Engineer: Which surface of the target does this binder cover?

Analyst: It lies across the strands and adjoining loops of ribosome-associated translation inhibitor RaiA, from a Deltaproteobacteria bacterium. Helices 1 and 3 of the 92-residue minibinder make the contacts. All structures, and all verdicts on whether binding rises, falls or holds, are computed rather than measured.

Engineer: The target sequence is: MKLSVTFRHLETDRAVKQYIQEKVKKLEKYMMNPKEGHVVLSVEKFLHSAEMTMVGDGMTYISEGKDRDLYTAIDQMVEKMDRQIREKREKGKRKNLSQRRKKAKPVE

The starting binder is: GSDDIEDEIVRFIRALFELYEEAIDGASRGDPERFEEVYRRLQEAMREFREFARRNRDDPEFRENSGRFRRMIRRLARDVREEERRLRRRQQ

Backbone model:
Amino acid sequence: MKLSVTFRHLETDRAVKQYIQEKVKKLEKYMMNPKEGHVVLSVEKFLHSAEMTMVGDGMTYISEGKDRDLYTAIDQMVEKMDRQIREKREKGKRKNLSQRRKKAKPVE
Amino acid sequence: GSDDIEDEIVRFIRALFELYEEAIDGASRGDPERFEEVYRRLQEAMREFREFARRNRDDPEFRENSGRFRRMIRRLARDVREEERRLRRRQQ
Repeated sequence: MKLSVTFRHLETDRAVKQYIQEKVKKLEKYMMNPKEGHVVLSVEKFLHSAEMTMVGDGMTYISEGKDRDLYTAIDQMVEKMDRQIREKREKGKRKNLSQRRKKAKPVE
Repeated sequence: GSDDIEDEIVRFIRALFELYEEAIDGASRGDPERFEEVYRRLQEAMREFREFARRNRDDPEFRENSGRFRRMIRRLARDVREEERRLRRRQQ
């Protein structure tokens, strides 16, 4: 998946980019066709914000983390994105299981 | 169908973030002329997106995501305007 990381009012930092890339790699395993990801990191009055937009599997996901610590804000952003992707996938699995069970019980 | 809609969404989002990055680069280089070009291209992208949205307003996948696009667009546009205002204050 193509991933961009934009630093707004922060100096660019390769270690931060690598941290995000590693976390996003783990998110991709729950998607069948990840297309693009965009991360914006910012700070205002000591409050860091990390926002991600991710497109794939017919959905656009947006998540945000905020904290005084940049890495904590990134972790929140990633955790919220992970939850959205997993919930979409789990709903699909439950729907398929329900359909299979209904079809498997008609002979009584 | 839905692959065509997703591909147009990807192109639109990519164009928005490219313009956003150009605005941030213009601010860091002290180049206020960059913002006039960014605004013009942003307006063109927004017109194209509005036509796309009109064509697909009844599509369930598009409807599910449309609120997120509007919020994202407003936030990015606000940020670009703030970057220009910050730059102009520094140059006065």

Substitutions are always in the binder, and each step builds on the parent, the best design so far. What happens with F17H, D79A and R86D?

Analyst: F17 on helix 1 rests against target H38, V40 and T53. On helix 3, D79 forms a salt bridge with target R8, and R86 hydrogen-bonds to target H9. The trio comes out far behind in the prediction. H17 keeps only H38, while A79 and D86 hardly reach their partners. Lost hydrophobic packing may contribute, but no substitution is isolated.

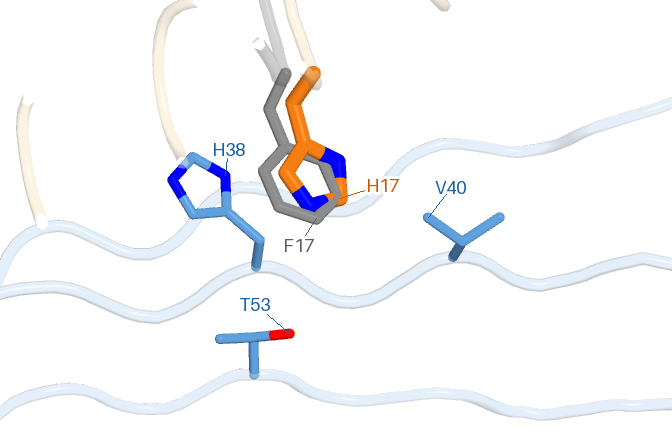
F17H is shown with the old side chain gray, the new one orange, and target H38, V40 and T53 blue. Each close-up shows one of several predicted models, with close polar atoms joined by dashes; the description keeps to bonds found in a majority of the models.

Engineer: What about R68N with R86D?

Analyst: R68 on helix 3 hydrogen-bonds to the backbone of target T60 and leans on I62, while R86 meets H9. The predicted effect is positive, and this becomes the parent. N68 preserves both contacts, D86 only grazes H9, and binder R78 gains a salt bridge to target E51. A shorter amide apparently suffices for the backbone bond, though either substitution could explain the gain.

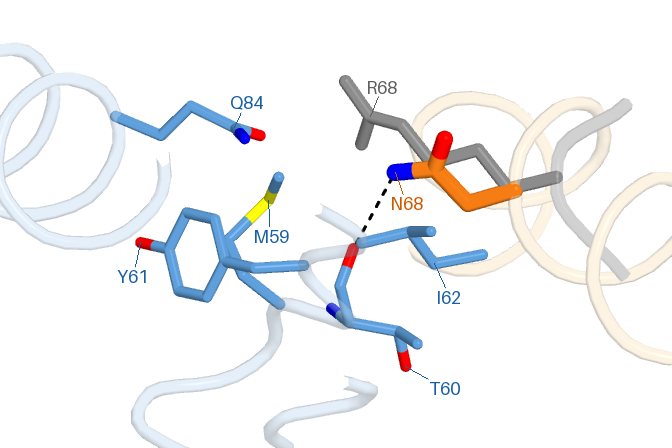
R68N is shown with target T60, Y61 and I62.

Engineer: How do M72R, D79E and E83V fare on helix 3?

Analyst: M72 skims target T53 and I62, both acids pair with target R8, and E83 also hydrogen-bonds to H9. The set is predicted to diminish binding sharply. R72 gains polar contacts with target E51 and T53, but both R8 bridges go, as does the H9 bond, and E79 sits near the like-charged E51. Those costs may outweigh the new contacts.

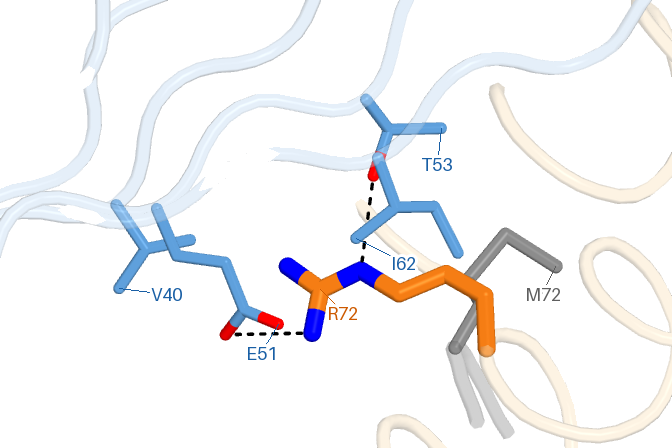
M72R appears beside target E51, T53 and I62.

Engineer: And R14W with D79N?

Analyst: R14 on helix 1 pairs with target E36, close to the positive K2, and D79 pairs with target R8. The predicted effect is strongly negative. W14 spreads over target K2, S4, E36 and H38, and N79 still hydrogen-bonds to R8. A bulky ring may suit that polar patch poorly, although N79 could share the blame.

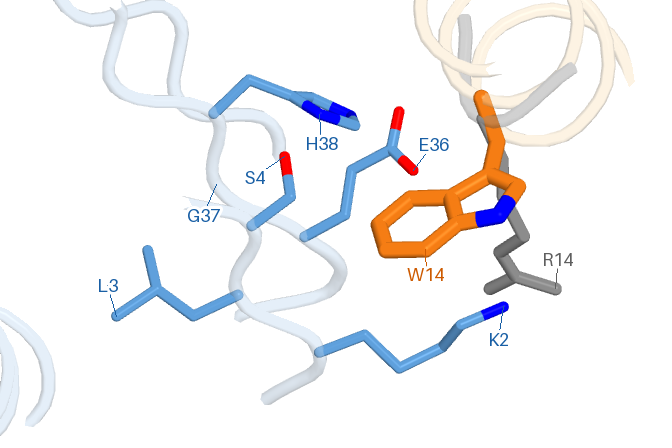
R14W is drawn with target K2, S4, E36 and H38.

Engineer: What does F69Y do alone?

Analyst: F69 on helix 3 lies against target T60. Tyrosine is predicted to boost binding and is carried forward. It still meets T60, while binder E6 and V10 gain packing on target V55 and E6 pairs with K35. The hydroxyl shows no new bond to the target, so the benefit may come from a shift in how the binder sits.

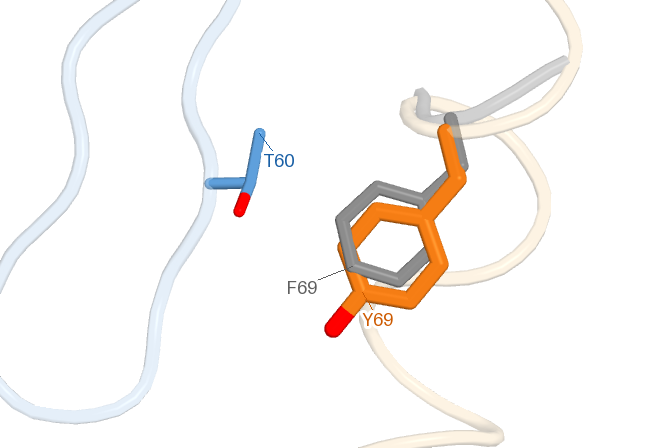
F69Y is shown beside target T60.

Engineer: What about E83W?

Analyst: E83 forms a salt bridge with target R8 and a hydrogen bond with H9. This step falls far behind in the prediction. W83 lies against R8 but makes neither polar interaction, which suggests that bulk cannot replace a carboxylate serving both residues.

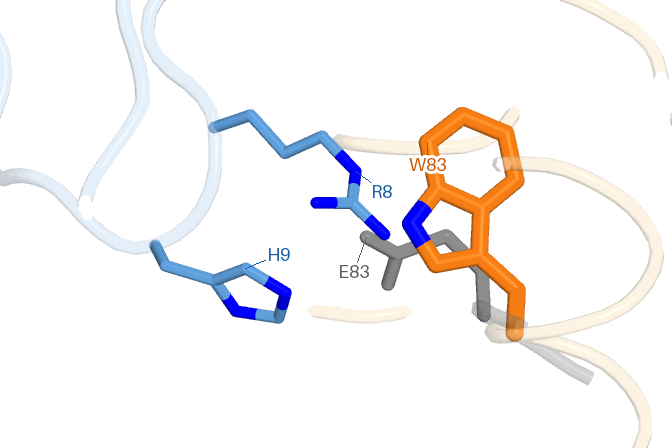
E83W appears with target R8 and H9.

Engineer: How about E64F and Y69V together?

Analyst: Binder E64 on helix 3 touches target M59 and pairs with K88, while Y69 rests on target T60. The pair is predicted to diminish binding. F64 finds no lasting partner, and V69 still touches T60. Valine may cover that spot less well than a ring, but the two effects cannot be separated.

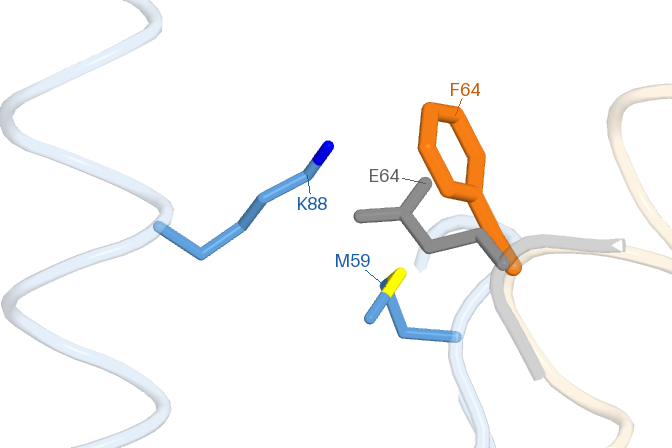
E64F is drawn with target M59 and K88.

Engineer: What follows from V10L and F17L on helix 1?

Analyst: V10 sits against target K35, E36 and V55, and F17 spans target H38, V40 and T53. The predicted effect is negative. L10 retains its partners, whereas L17 reaches only H38. That points toward leucine failing to fill the ring's place, without clearing V10L.

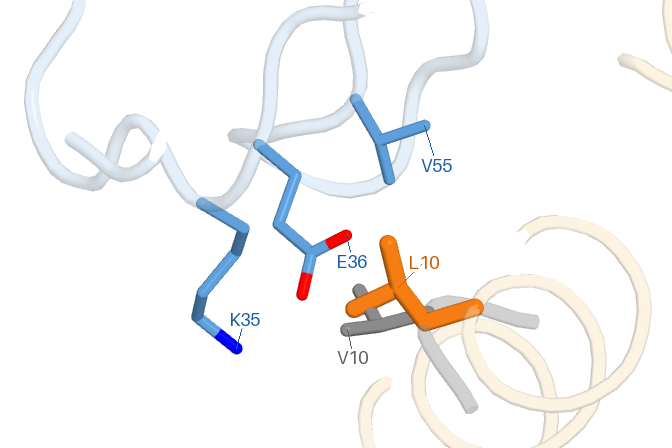
V10L is shown with target K35, E36 and V55.

Engineer: And I9G?

Analyst: I9 on helix 1 only brushes target T60. Glycine comes out behind in the prediction. It has no steady target contact, but so small a loss explains little. Glycine may instead destabilize the helix or loosen the binder's own packing.

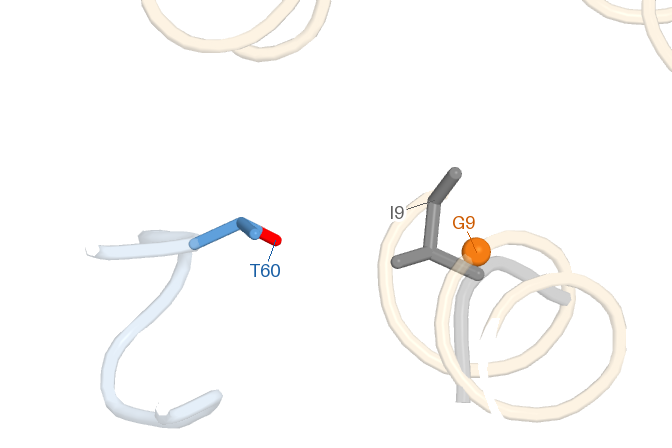
I9G appears beside target T60.

Engineer: What does Y20W do?

Analyst: Y20 on helix 1 covers target T6 and V40. Tryptophan is predicted to diminish binding greatly. It touches T6 and R8 but leaves V40, and binder I24 loses its contact with R8. The larger ring probably crowds its neighbor while abandoning a useful hydrophobic partner.

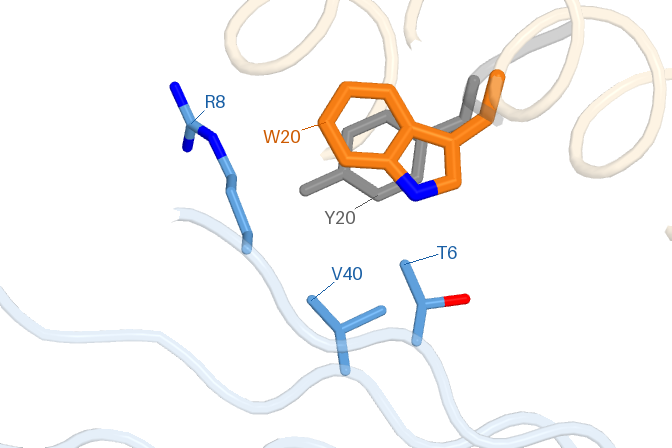
Y20W is drawn with target T6, R8 and V40.

Engineer: How do F17N and M72S fare?

Analyst: F17 covers target H38, V40 and T53, and M72 lightly touches T53 and I62. The prediction puts this pair far behind. N17 hydrogen-bonds to H38 and S72 to T53, but the ring's packing on V40 and T53 is gone. Small polar groups seem a poor trade for nonpolar bulk here, since their new bonds must compete with bonds to water.

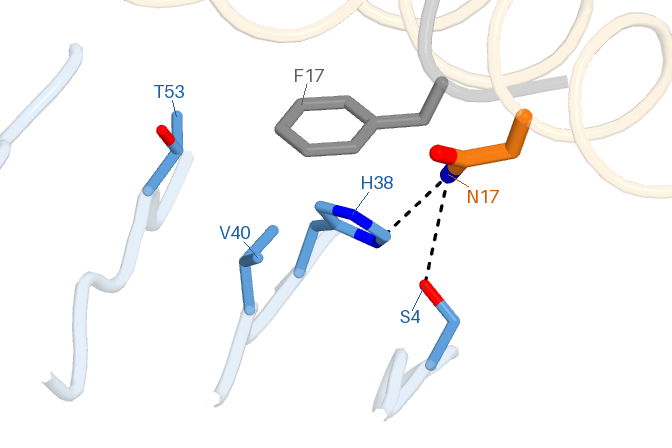
F17N is shown with target H38, V40 and T53.

Engineer: What about R14S?

Analyst: R14 bridges to target E36 while lying near K2. The predicted effect is neutral, and the parent stays. S14 scarcely reaches target K2, E36 or H38. The bridge looks dispensable, perhaps because removing arginine also relieves repulsion from K2. Losing that bridge is therefore unlikely to explain the R14W step by itself.

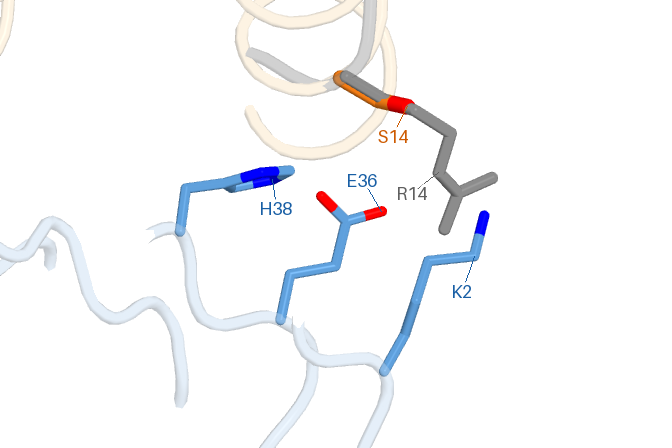
R14S appears with target K2, E36 and H38.

Engineer: And E64K?

Analyst: Binder E64 leans on target M59 and pairs with K88. Lysine comes out about level in the prediction and is not kept. It still touches M59, although it now puts a positive charge near K88. This suggests that the salt bridge contributes little.

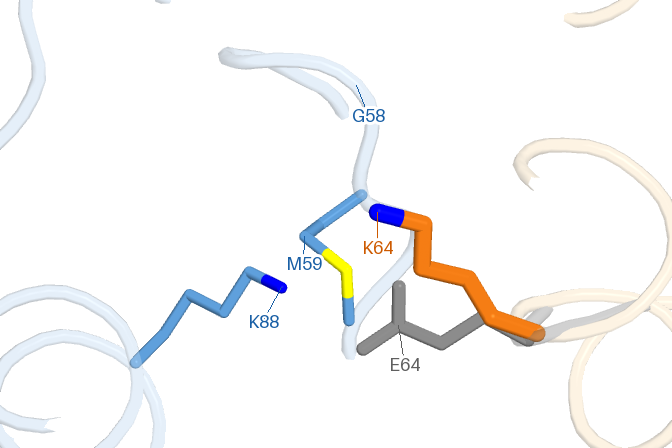
E64K is drawn with target G58, M59 and K88.

Engineer: What happens with F17L, I24P and E82K?

Analyst: F17 spans target H38, V40 and T53. I24 on helix 1 rests on target R8, and E82 on helix 3 pairs with that arginine. The predicted effect is heavily negative. L17 keeps only H38, P24 hardly meets R8, and K82 turns to target E44. Thinner packing, a disrupted R8 site and proline's tendency to break helices could all contribute.

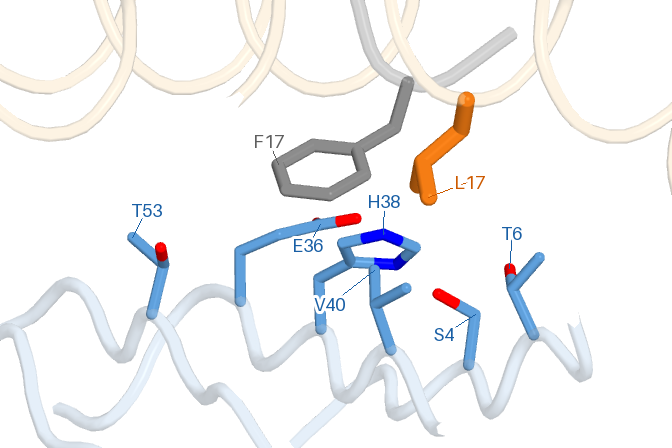
F17L is shown with target H38, V40 and T53.

Engineer: How about N65F with R71K on helix 3?

Analyst: N65 hydrogen-bonds to the backbone of target G58 and T60 and touches M59, while R71 lies along target I62. These come out behind in the prediction. F65 merely rests on T60, and K71 leaves I62 to graze the target's E64. A phenyl ring cannot replace the amide's backbone bonds, a plausible cost, though K71 may matter too.

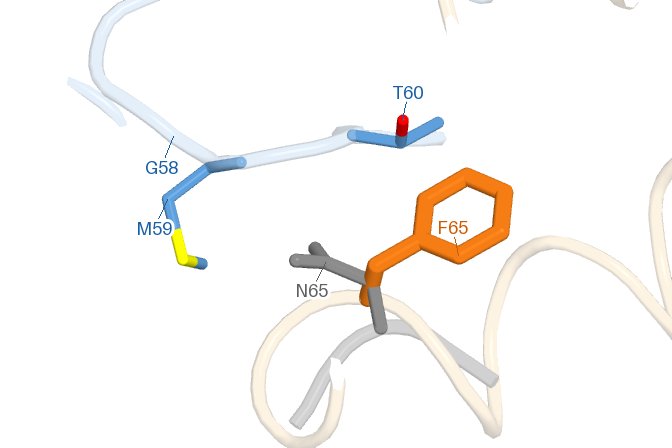
N65F appears with target G58, M59 and T60.

Engineer: What about Y20L, M72I and D79A?

Analyst: Y20 covers target T6 and V40, M72 skims T53 and I62, and D79 pairs with R8. The combination is predicted to boost binding and becomes the parent. L20 holds V40 and adds R8, I72 settles against T53 and I62, and A79 touches R8 without a salt bridge. Binder I13 also gains packing on T53. Closer nonpolar packing is a likely reason, though no single substitution can take the credit. The D79 bridge is evidently not essential in this setting.

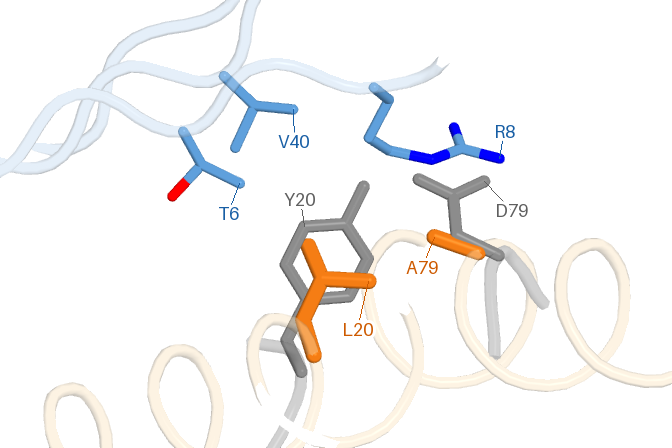
Y20L and D79A are drawn with target T6, R8 and V40.

Engineer: How do E6F and F17H fare?

Analyst: E6 on helix 1 touches target K35, V55 and G56 and hydrogen-bonds to the backbone of D57 and G58. F17 still spans target H38, V40 and T53. The pair trails far behind in the prediction. F6 touches more of the loop but loses the backbone bonds, and H17 again keeps only H38. Either loss could be responsible.

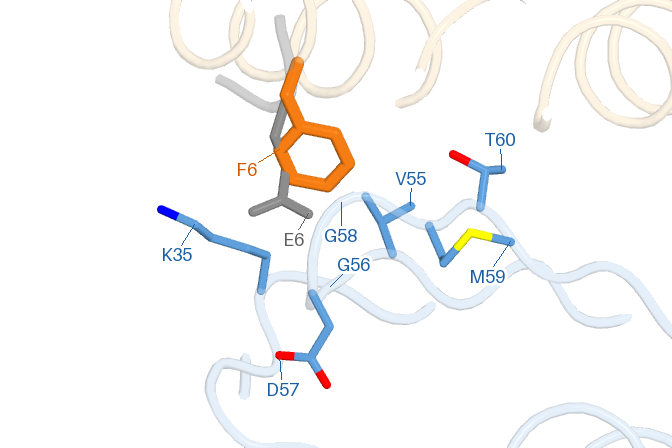
E6F is shown with target K35, V55, G56, D57, G58 and M59.

Engineer: And E61V?

Analyst: E61 on helix 3 sits against target G58. Predicted binding is essentially unchanged, so the parent stays. Valine makes the same contact, suggesting that it needs no charge.

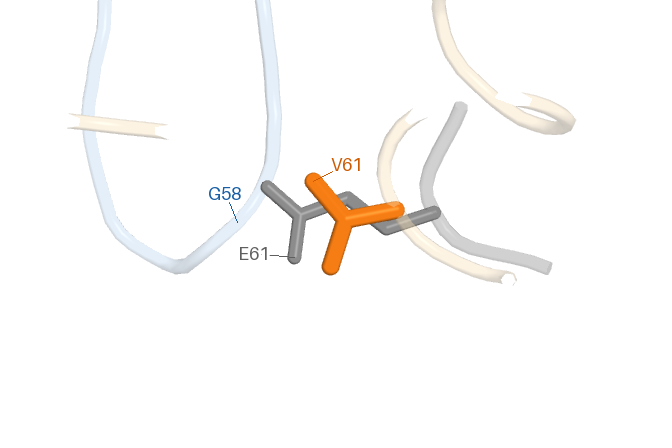
E61V appears beside target G58.

Engineer: Which design is best overall?

Analyst: The one carrying Y20L, R68N, F69Y, M72I, D79A and R86D. It comes out far ahead of the start in the prediction, with a confidently modelled interface.

Its sequence is: GSDDIEDEIVRFIRALFELLEEAIDGASRGDPERFEEVYRRLQEAMREFREFARRNRDDPEFRENSGNYRRIIRRLARAVREEERDLRRRQQ

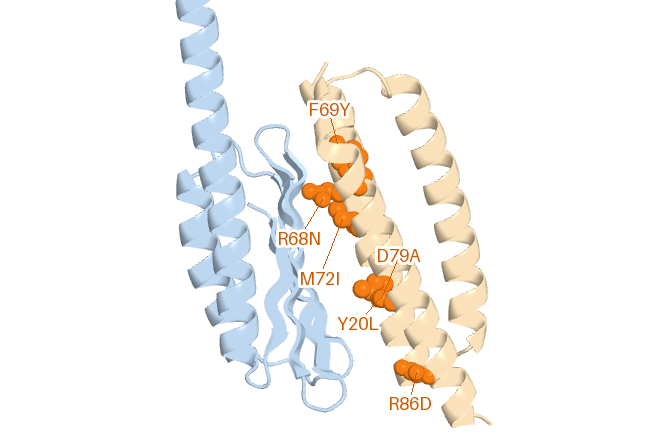
The whole final complex shows the target in pale blue and the binder in pale orange, with side chains that differ from the start as orange spheres.

Engineer: So what does this target want from a binder?

Analyst: The predictions favor a nonpolar center over target H38, V40, T53 and I62, supplied by binder I13, F17, L20 and I72. Every step replacing F17 falls behind, though always alongside other substitutions. Position 20 does best with a side chain that reaches V40, and tyrosine is favored over phenylalanine at 69, against target T60.

Around that center, they favor well-placed polar groups. At one end, binder E6, N65 and N68 hydrogen-bond to the target backbone at D57, G58 and T60. At the other, binder I24, E82 and E83 gather around target R8, with the clearest evidence for glutamate at 83, which also reaches H9. Binder positions 14, 61 and 64 each tolerate a change of charge, so a modelled salt bridge is not automatically valuable.

The predictions disfavor tryptophan at binder positions 20 and 83 and glycine at 9. Less directly, the combined steps argue against polar residues at 17 or 72, proline at 24, and aromatic rings in place of the backbone-binding groups at 6 and 65.